Biochemist: The target is a hemerythrin-like domain-containing protein from Tremellomycetes, possibly just one domain of it: MSSWDFRKWNKLADGMAQFHAKFEWEFNHVYDLAEGGWKAKGMSFARFIREAEQVSHHLDLHHRIEEAYIFPMLAKKLPQFKAGGKGSDAHVAMHRAIHDGLERYDAVLAKAKRDPDGFDGAELRAVMDSFRGVLFHHLDEEVKDLGAESVIAAGFTLDELARFPL

The starting design is a 67-residue minibinder: SLRRRIERRARRAGIDRDSPRRAEFFQYAVDTIESWAERLSSPESAERIMRRQIRVFRRIYERYLAQ

This is the structural model for those sequences.
């Protein structure tokens, strides 16, 4: 397979990996700043909270777009993308687990907004640690499942892949 | 500002805000592109990423939201 042909087959994985790199960067950025790092960098508390809220907002919206518009097309030939999936390889189930973690994360941020002097960066990191594993695992597995080997084995055609916005 | 430039490009690409769902998508697209552009040290790299990402979001919009 030529390098040009591989890029066509790997289109979905390449497009998705760009989004995932952003999410990973945003998560790690907030994690690194949570325990006094924002203050040490001269960042206002309000700006730190806004950046932390973007982590949750961006992931939530991205997952909702995927479940509404991307996963249904994939599920025709890749069952790990089916709506209502419950197995350890089901991406909707991983989204649900990530969402549960983001609810706790958002609750810590909401508490911090009501009482800035009471903000506990270690508490925020502890919550982030509680779902970091499922988040990063999902991000890696999704790109792998969209890879050239996976989509060829599943029987997708290049014409079908071209129809994805990715 | 960078954000205002991104908003103008998204609108010129045809991504409107004429429903709650479209407005949410528009905000997501702008936030995402701004985040990418802020991470890059080169103005030319930032410009190239903005064009590419606008195209990606326009295609999602056209397939799933413009109906």
């Amino acid at each position: 397979m030529s390098s040009w042909d591989f890029r066509k087959w790997n289109k979905l994985a390449d497009g998705m990996a760009q989004f995932h790199a952003k999410f990973e960067w945003e998560f790690n950025h907030v994690y690194d700043l949570a325990e006094g790092g924002w203050k040490a960098k001269g960042m206002s508390f309000a700006r730190f909270i806004r950046e932390a809220e973007q982590v949750s907002h961006h992931l939530d919206l991205h997952h909702r777009i995927e479940e509404a518009y991307i996963f249904p097309m994939l599920a025709k030939k890749l069952p790990q993308f089916k709506a209502g999936g419950k197995g350890s390889d089901a991406h909707v189930a991983m989204h649900r687990a990530i969402h549960d973690g983001l609810e706790r994360y958002d609750a810590v941020l909401a508490k911090a907004k009501r009482d800035p002097d009471g903000f506990d960066g270690a508490e925020l990191r502890a919550v982030m640690d509680s779902f970091r594993g499922v988040l990063f695992h999902h991000l890696d597995e999704e790109v792998k499942d969209l890879g050239a080997e996976s989509v060829i084995a599943a029987g997708f055609t290049l014409d079908e892949l071209a129809r994805f916005p990715l | 500002s960078l954000r205002r430039r991104i908003e103008r490009r998204a609108r010129r690409a045809g991504i409107d805000r004429d429903s709650p769902r479209r407005a949410e998508f528009f905000q997501y697209a702008v936030d995402t592109i701004e985040s990418w552009a802020e991470r890059l040290s080169s103005p030319e790299s930032a410009e190239r990423i903005m064009r590419r990402q606008i195209r990606v979001f326009r295609r999602i919009y056209e397939r799933y939201l413009a109906q």

Where do they meet?

Structural biologist: On a mostly helical face of the target. One stretch supplies Q18, F19, K22 and W25, another supplies H58, L61, H62, R64, I65 and Y69, and the tail around P165 lies alongside. The binder addresses this face with its second and third helices. Every structure and binding effect we discuss is computed, not measured. Each variant is compared with the template, meaning the best design up to that point.

Biochemist: Take R21→N/F57→Y in the binder. Keep or toss?

Structural biologist: Toss; predicted binding worsens. In the template, R21 lies against target Y69 and hydrogen-bonds to it, while F57 meets target F19. Asparagine has less reach than arginine, and tyrosine brings a hydroxyl to a nonpolar contact. Either could matter, but the changes come together and the variant cannot be placed reliably on the target.

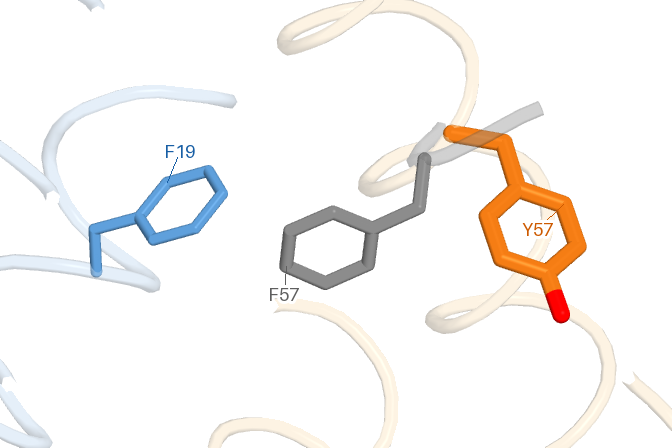
F57→Y near target F19, with the variant laid onto the earlier pose, the old side chain in gray, the new one in orange and target residues in blue. The close-ups each come from a single predicted structure, whose polar contacts are dashed; some don't hold up in repeat predictions, and the text doesn't count them.

Biochemist: Is Y28→F a favourable change?

Structural biologist: No, it is predicted to be unfavourable. Binder Y28 nestles among target F19, H58, L61, H62 and I65, and hydrogen-bonds to H62. Phenylalanine keeps the ring but lacks the hydroxyl, so that bond probably matters. The variant's pose is too uncertain to show what the ring does without it.

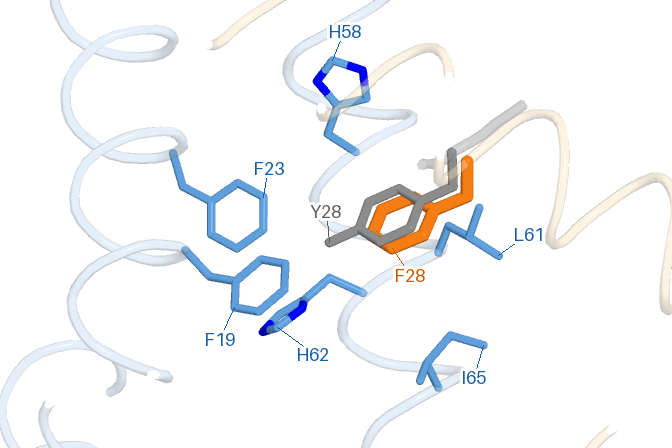
Y28→F among target F19, F23, H58, L61, H62 and I65.

Biochemist: Does D31→E sacrifice binding strength?

Structural biologist: No, predicted strength is about preserved, and the template stays. Binder D31 rests against target H58. Glutamate offers the same charge on a longer arm, which may be an adequate substitute, though there is no dependable pose to confirm it.

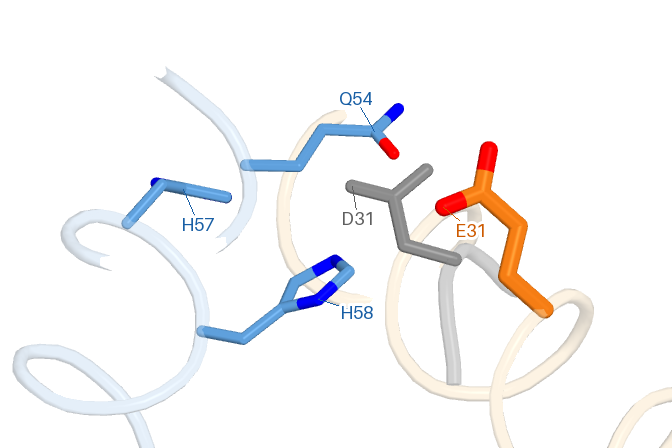
D31→E near target Q54, H57 and H58.

Biochemist: Keep or toss Y28→M?

Structural biologist: Toss; modelled binding weakens. Methionine is hydrophobic and flexible, but offers neither a flat ring for the patch around target L61 nor a hydroxyl for H62. That is chemical inference, since its placement is unresolved.

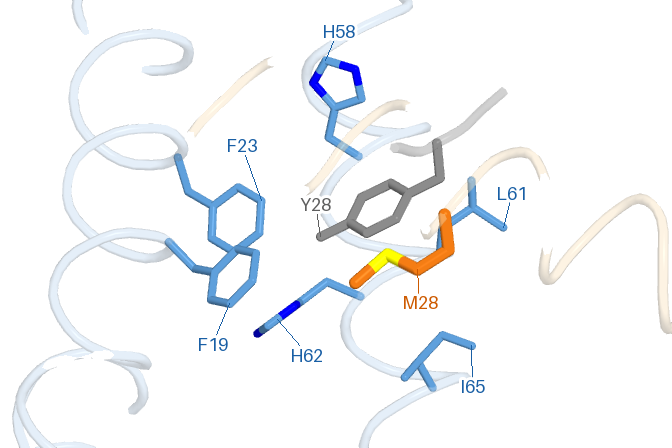
Y28→M among target F19, F23, H58, L61, H62 and I65.

Biochemist: Would you call L65→Y favourable?

Structural biologist: Yes, it is predicted to be favourable, and it enters the template. Binder L65 sits against target Y69, whereas the tyrosine lightly brushes target L61 and I65. Meanwhile binder V56 loses target F19, and binder R63 loses target R163. The binder may be settling differently, but these contacts alone don't account for the gain.

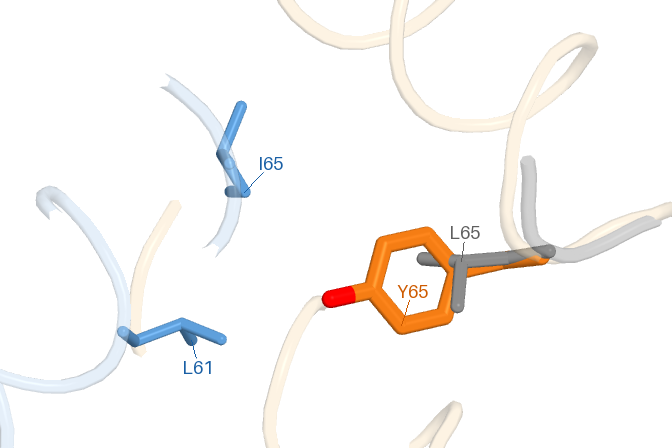
L65→Y near target L61 and I65, with the old binder laid onto the new pose.

Biochemist: Does R63→G cost any binding strength?

Structural biologist: No, predicted strength improves greatly, and we carry it forward. In the current template, binder R63 has no lasting partner on the target. Glycine just grazes target Y69, and binder V56 regains target F19. Glycine usually destabilises a helix, but here I suspect that shedding a bulky, idle side chain lets the third helix sit more comfortably.

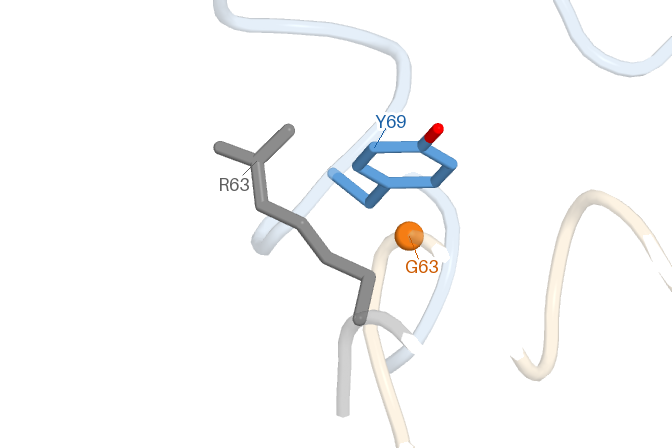
R63→G near target Y69.

Biochemist: W36→I/R39→W: keep or toss?

Structural biologist: Toss; computed binding is far worse. Binder W36 covers target Q18 and F19 and hydrogen-bonds to the Q18 backbone, while R39 lies along target W25. Isoleucine has no broad ring or side-chain donor, and tryptophan replaces a flexible cation with rigid bulk. No trustworthy pose emerges, and I can't divide the blame.

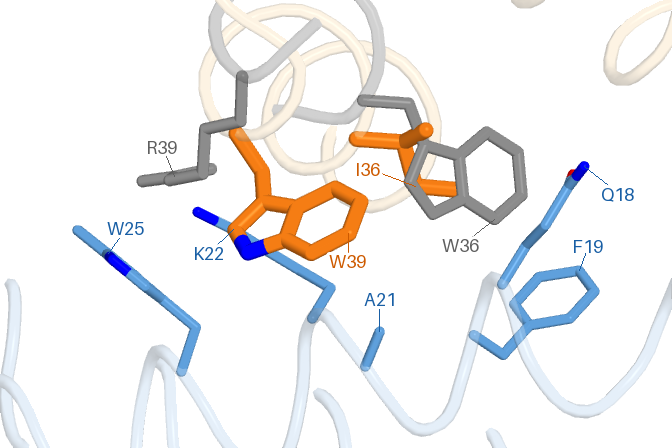
W36→I/R39→W near target Q18, F19, A21, K22 and W25.

Biochemist: Is R59→M favourable for binding?

Structural biologist: No, the prediction is unfavourable. Binder R59 hydrogen-bonds to the backbone of target A162 and F164 and touches P165, although it sits near the like charge of target K11. Methionine keeps only the P165 contact, and binder V56 shifts from target F19 to L166. The backbone bonds seem to be worth more than relief from that repulsion.

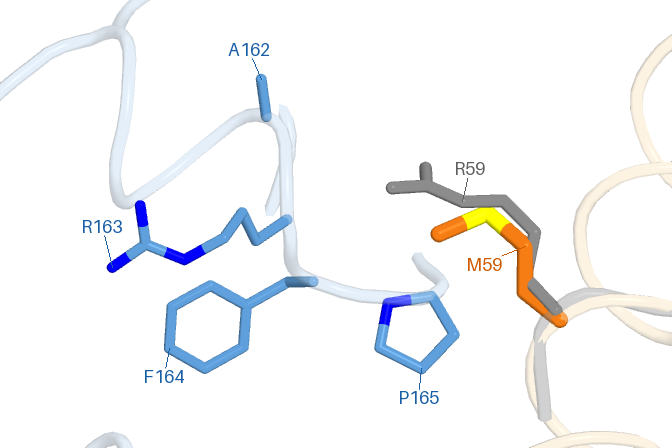
R59→M beside target A162, R163, F164 and P165.

Biochemist: Is binding strength sacrificed with R12→E?

Structural biologist: Yes, predicted strength falls. Position 12 is in the binder's first helix, and neither residue makes steady contact with the target, so the interface doesn't explain it. Reversing the charge might disturb the binder's own fold or its longer-range electrostatics.

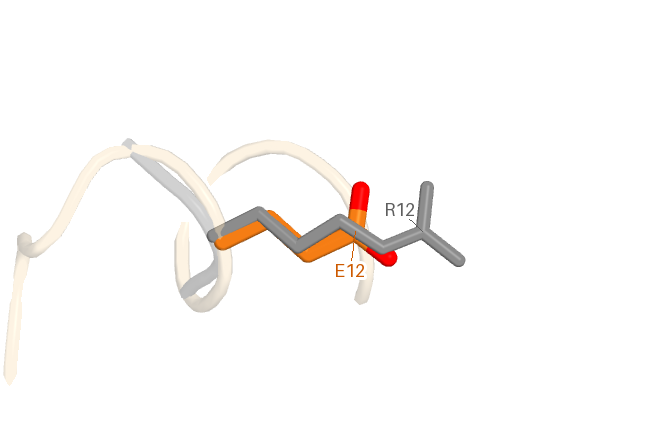
R12→E, with no target residue close enough to be drawn.

Biochemist: Do we keep or toss F25→L?

Structural biologist: Toss; expected binding drops sharply. Binder F25 presses against target I65, which leucine hardly reaches. Binder E24 also loses target H57, binder Y65 loses its contact with target I65, and binder W36 trades target F19 for A21. The ring appears to brace a wider arrangement that a smaller hydrophobic residue cannot support.

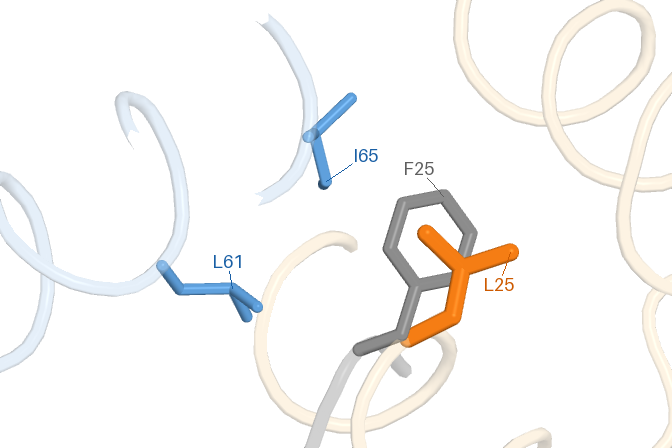
F25→L near target L61 and I65.

Biochemist: Does Y28→M/W36→L count as favourable?

Structural biologist: No, it is predicted to be strongly unfavourable. Both binder rings go, along with the groups that hydrogen-bond to target H62 and the Q18 backbone, and the model finds no convincing placement. Y28→M hurts by itself, but that comparison uses an earlier template, so the share due to W36→L is unclear.

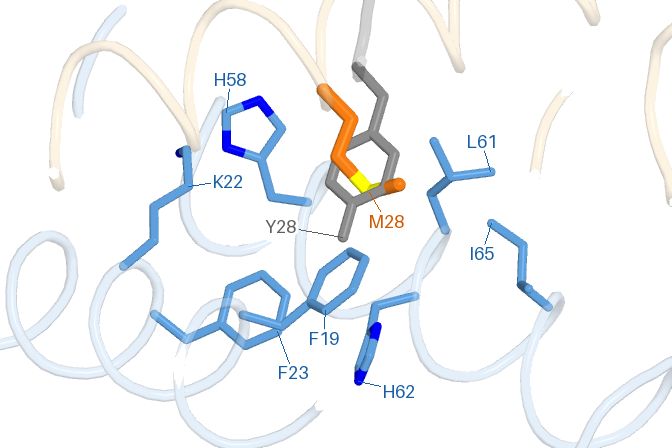
Y28→M among target F19, K22, F23, H58, L61, H62 and I65.

Biochemist: Does Q53→R give up binding strength?

Structural biologist: No, computed strength is roughly preserved, so the template keeps glutamine. Binder Q53 hydrogen-bonds to target Q18, while arginine only skims it. That particular bond seems to contribute little, or its loss is offset in a way the contacts don't show.

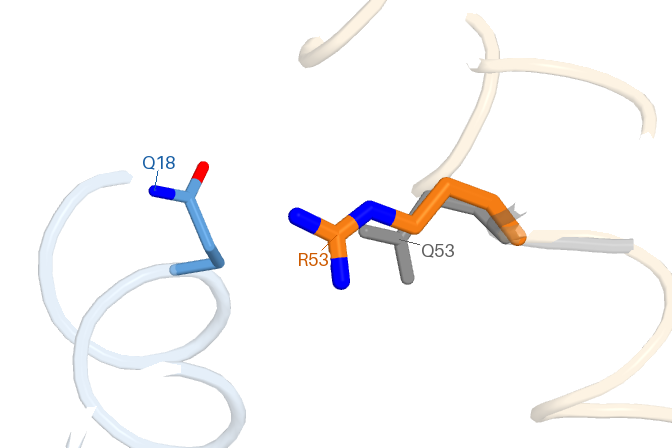
Q53→R beside target Q18.

Biochemist: And Y28→D, keep or toss?

Structural biologist: Toss; predicted binding is much worse. In this template, binder Y28 contacts target H58 and L61 and bonds to H62. Aspartate is short and would bring a charge into partly hydrophobic surroundings, though its pose is uncertain. Taken with phenylalanine and methionine, it suggests that this spot needs both the ring and a hydroxyl at its tip.

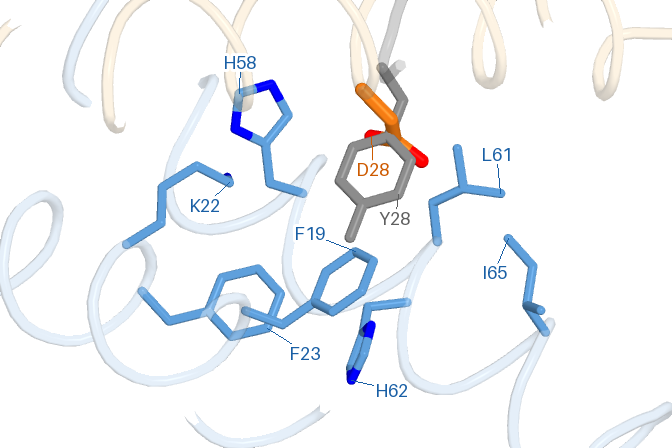
Y28→D near target F19, K22, F23, H58, L61, H62 and I65, with the variant laid onto the earlier pose.

Biochemist: Is S19→T/I49→L a favourable pair?

Structural biologist: Yes, it is modelled as favourable, and both changes join the template. Binder position 19 is in a loop and has no stable target contact as either residue. In the third helix, I49 has none either, while leucine makes a glancing contact with target Q18. Binder V56 moves from target F19 to L166. Leucine suits helices better than isoleucine and may help the fit, but neither change can be credited alone.

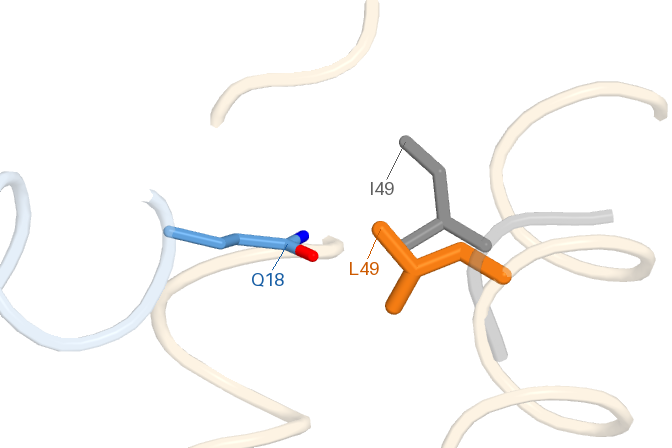
I49→L near target Q18.

Biochemist: Does R17→P sacrifice any strength?

Structural biologist: No, strength is expected to stay about level, and the template is unchanged. Neither residue engages the target from this binder loop, and loops often accommodate proline. Binder R59 is no longer close to target K11, with no evident benefit.

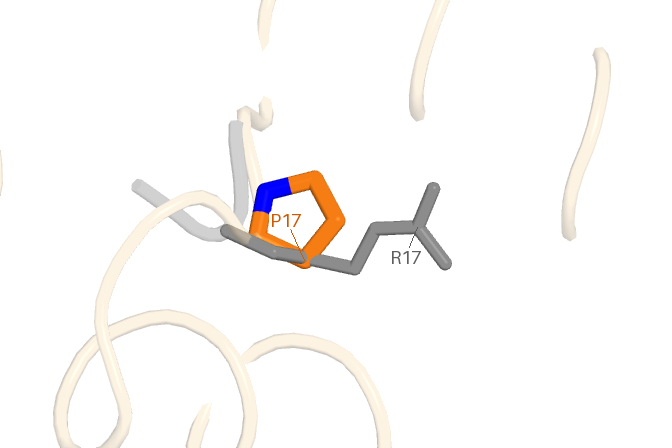
R17→P, with no target residue near enough to be drawn.

Biochemist: G63→H: is that a keep or a toss?

Structural biologist: Toss; modelled binding worsens greatly. Histidine loses glycine's faint contact with target Y69 and finds no steady replacement. Binder V56 loses target L166, binder Y64 loses target I65, and binder R59 moves away from target K11. Since arginine also fares much worse than glycine here, I infer that bulk at this position interferes with how the helix seats.

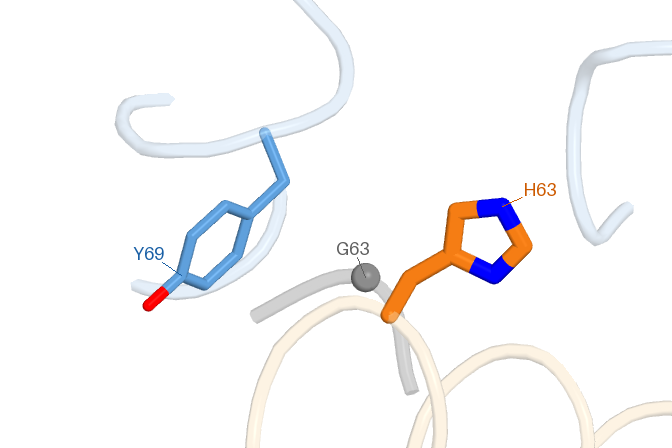
G63→H near target Y69.

Biochemist: Would I60→L be favourable?

Structural biologist: No, the prediction is very unfavourable. Binder I60 bridges target I65 and P165, while leucine holds only P165. Binder Y28 loses target I65 and binder V56 loses target L166, and a new bond from binder R59 to the target's R163 backbone doesn't compensate. The two side chains are the same size, so isoleucine's branch near the backbone probably provides the fit.

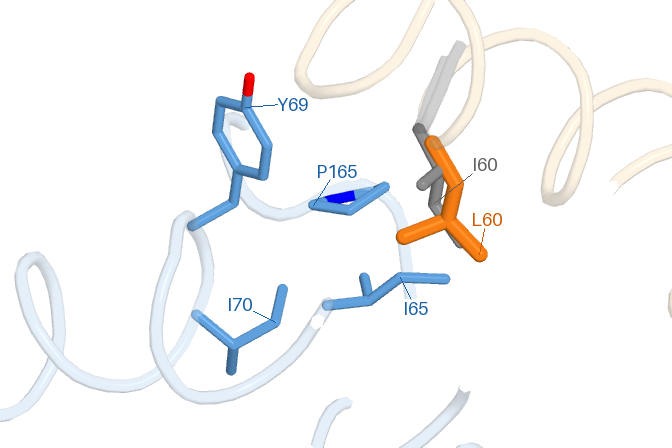
I60→L among target I65, Y69, I70 and P165.

Biochemist: Does R52→S/F57→Y sacrifice binding strength?

Structural biologist: Yes, a great deal of predicted strength is lost. Binder R52 only fringes target Q18, while F57 meets target F19. The variant shortens the first and adds a hydroxyl to the second, and its binding position is unclear. Both variants containing F57→Y do poorly, which casts suspicion on that hydroxyl, but the change never appears alone.

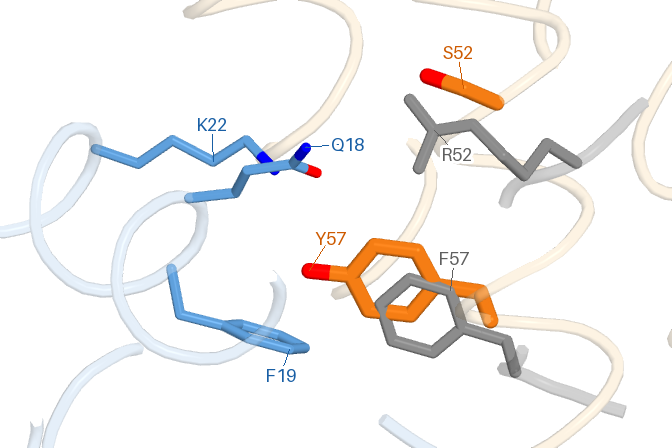
R52→S/F57→Y near target Q18, F19 and K22.

Biochemist: Which design comes out best overall?

Structural biologist: The one carrying S19→T/I49→L/R63→G/L65→Y, which is predicted to bind far better than the start and has a confidently modelled interface. Its sequence is: SLRRRIERRARRAGIDRDTPRRAEFFQYAVDTIESWAERLSSPESAERLMRRQIRVFRRIYEGYYAQ

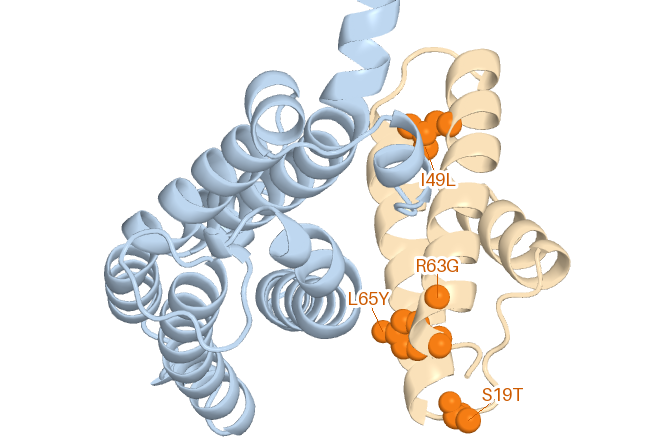
The whole final complex, with the target in pale blue, the binder in pale orange and the side chains that differ from the start as orange spheres.

Biochemist: So what does this target want from a binder?

Structural biologist: The predictions favour a closely fitted hydrophobic centre supported by specific hydrogen bonds. On the binder's second helix, that means tyrosine at 28, lying across target F19, H58, L61 and I65 and bonding to H62, and phenylalanine at 25 against target I65. On the third, they favour isoleucine at 60 between target I65 and P165, arginine at 59 for the backbone of the target's tail, glycine at 63, and tyrosine at 65 beside target I65.

Binder W36 and F57 flank target F19, and R39 meets target W25. They look worth retaining, though the evidence comes only from paired changes. Binder E24 forms a salt bridge with target R64, and binder Y64 touches target I65, A68 and Y69, but neither is varied. Binder positions 17, 31 and 53 each tolerate the one substitution tried.

The predictions argue against bulk at binder position 63, loss of the hydroxyl or ring at 28, loss of the hydrogen-bond donors at 59, and charge reversal at 12, even without a target contact there. They also warn against treating hydrophobic residues as interchangeable: leucine is a poor substitute at both 25 and 60, where the surface around target I65 seems to need a particular shape.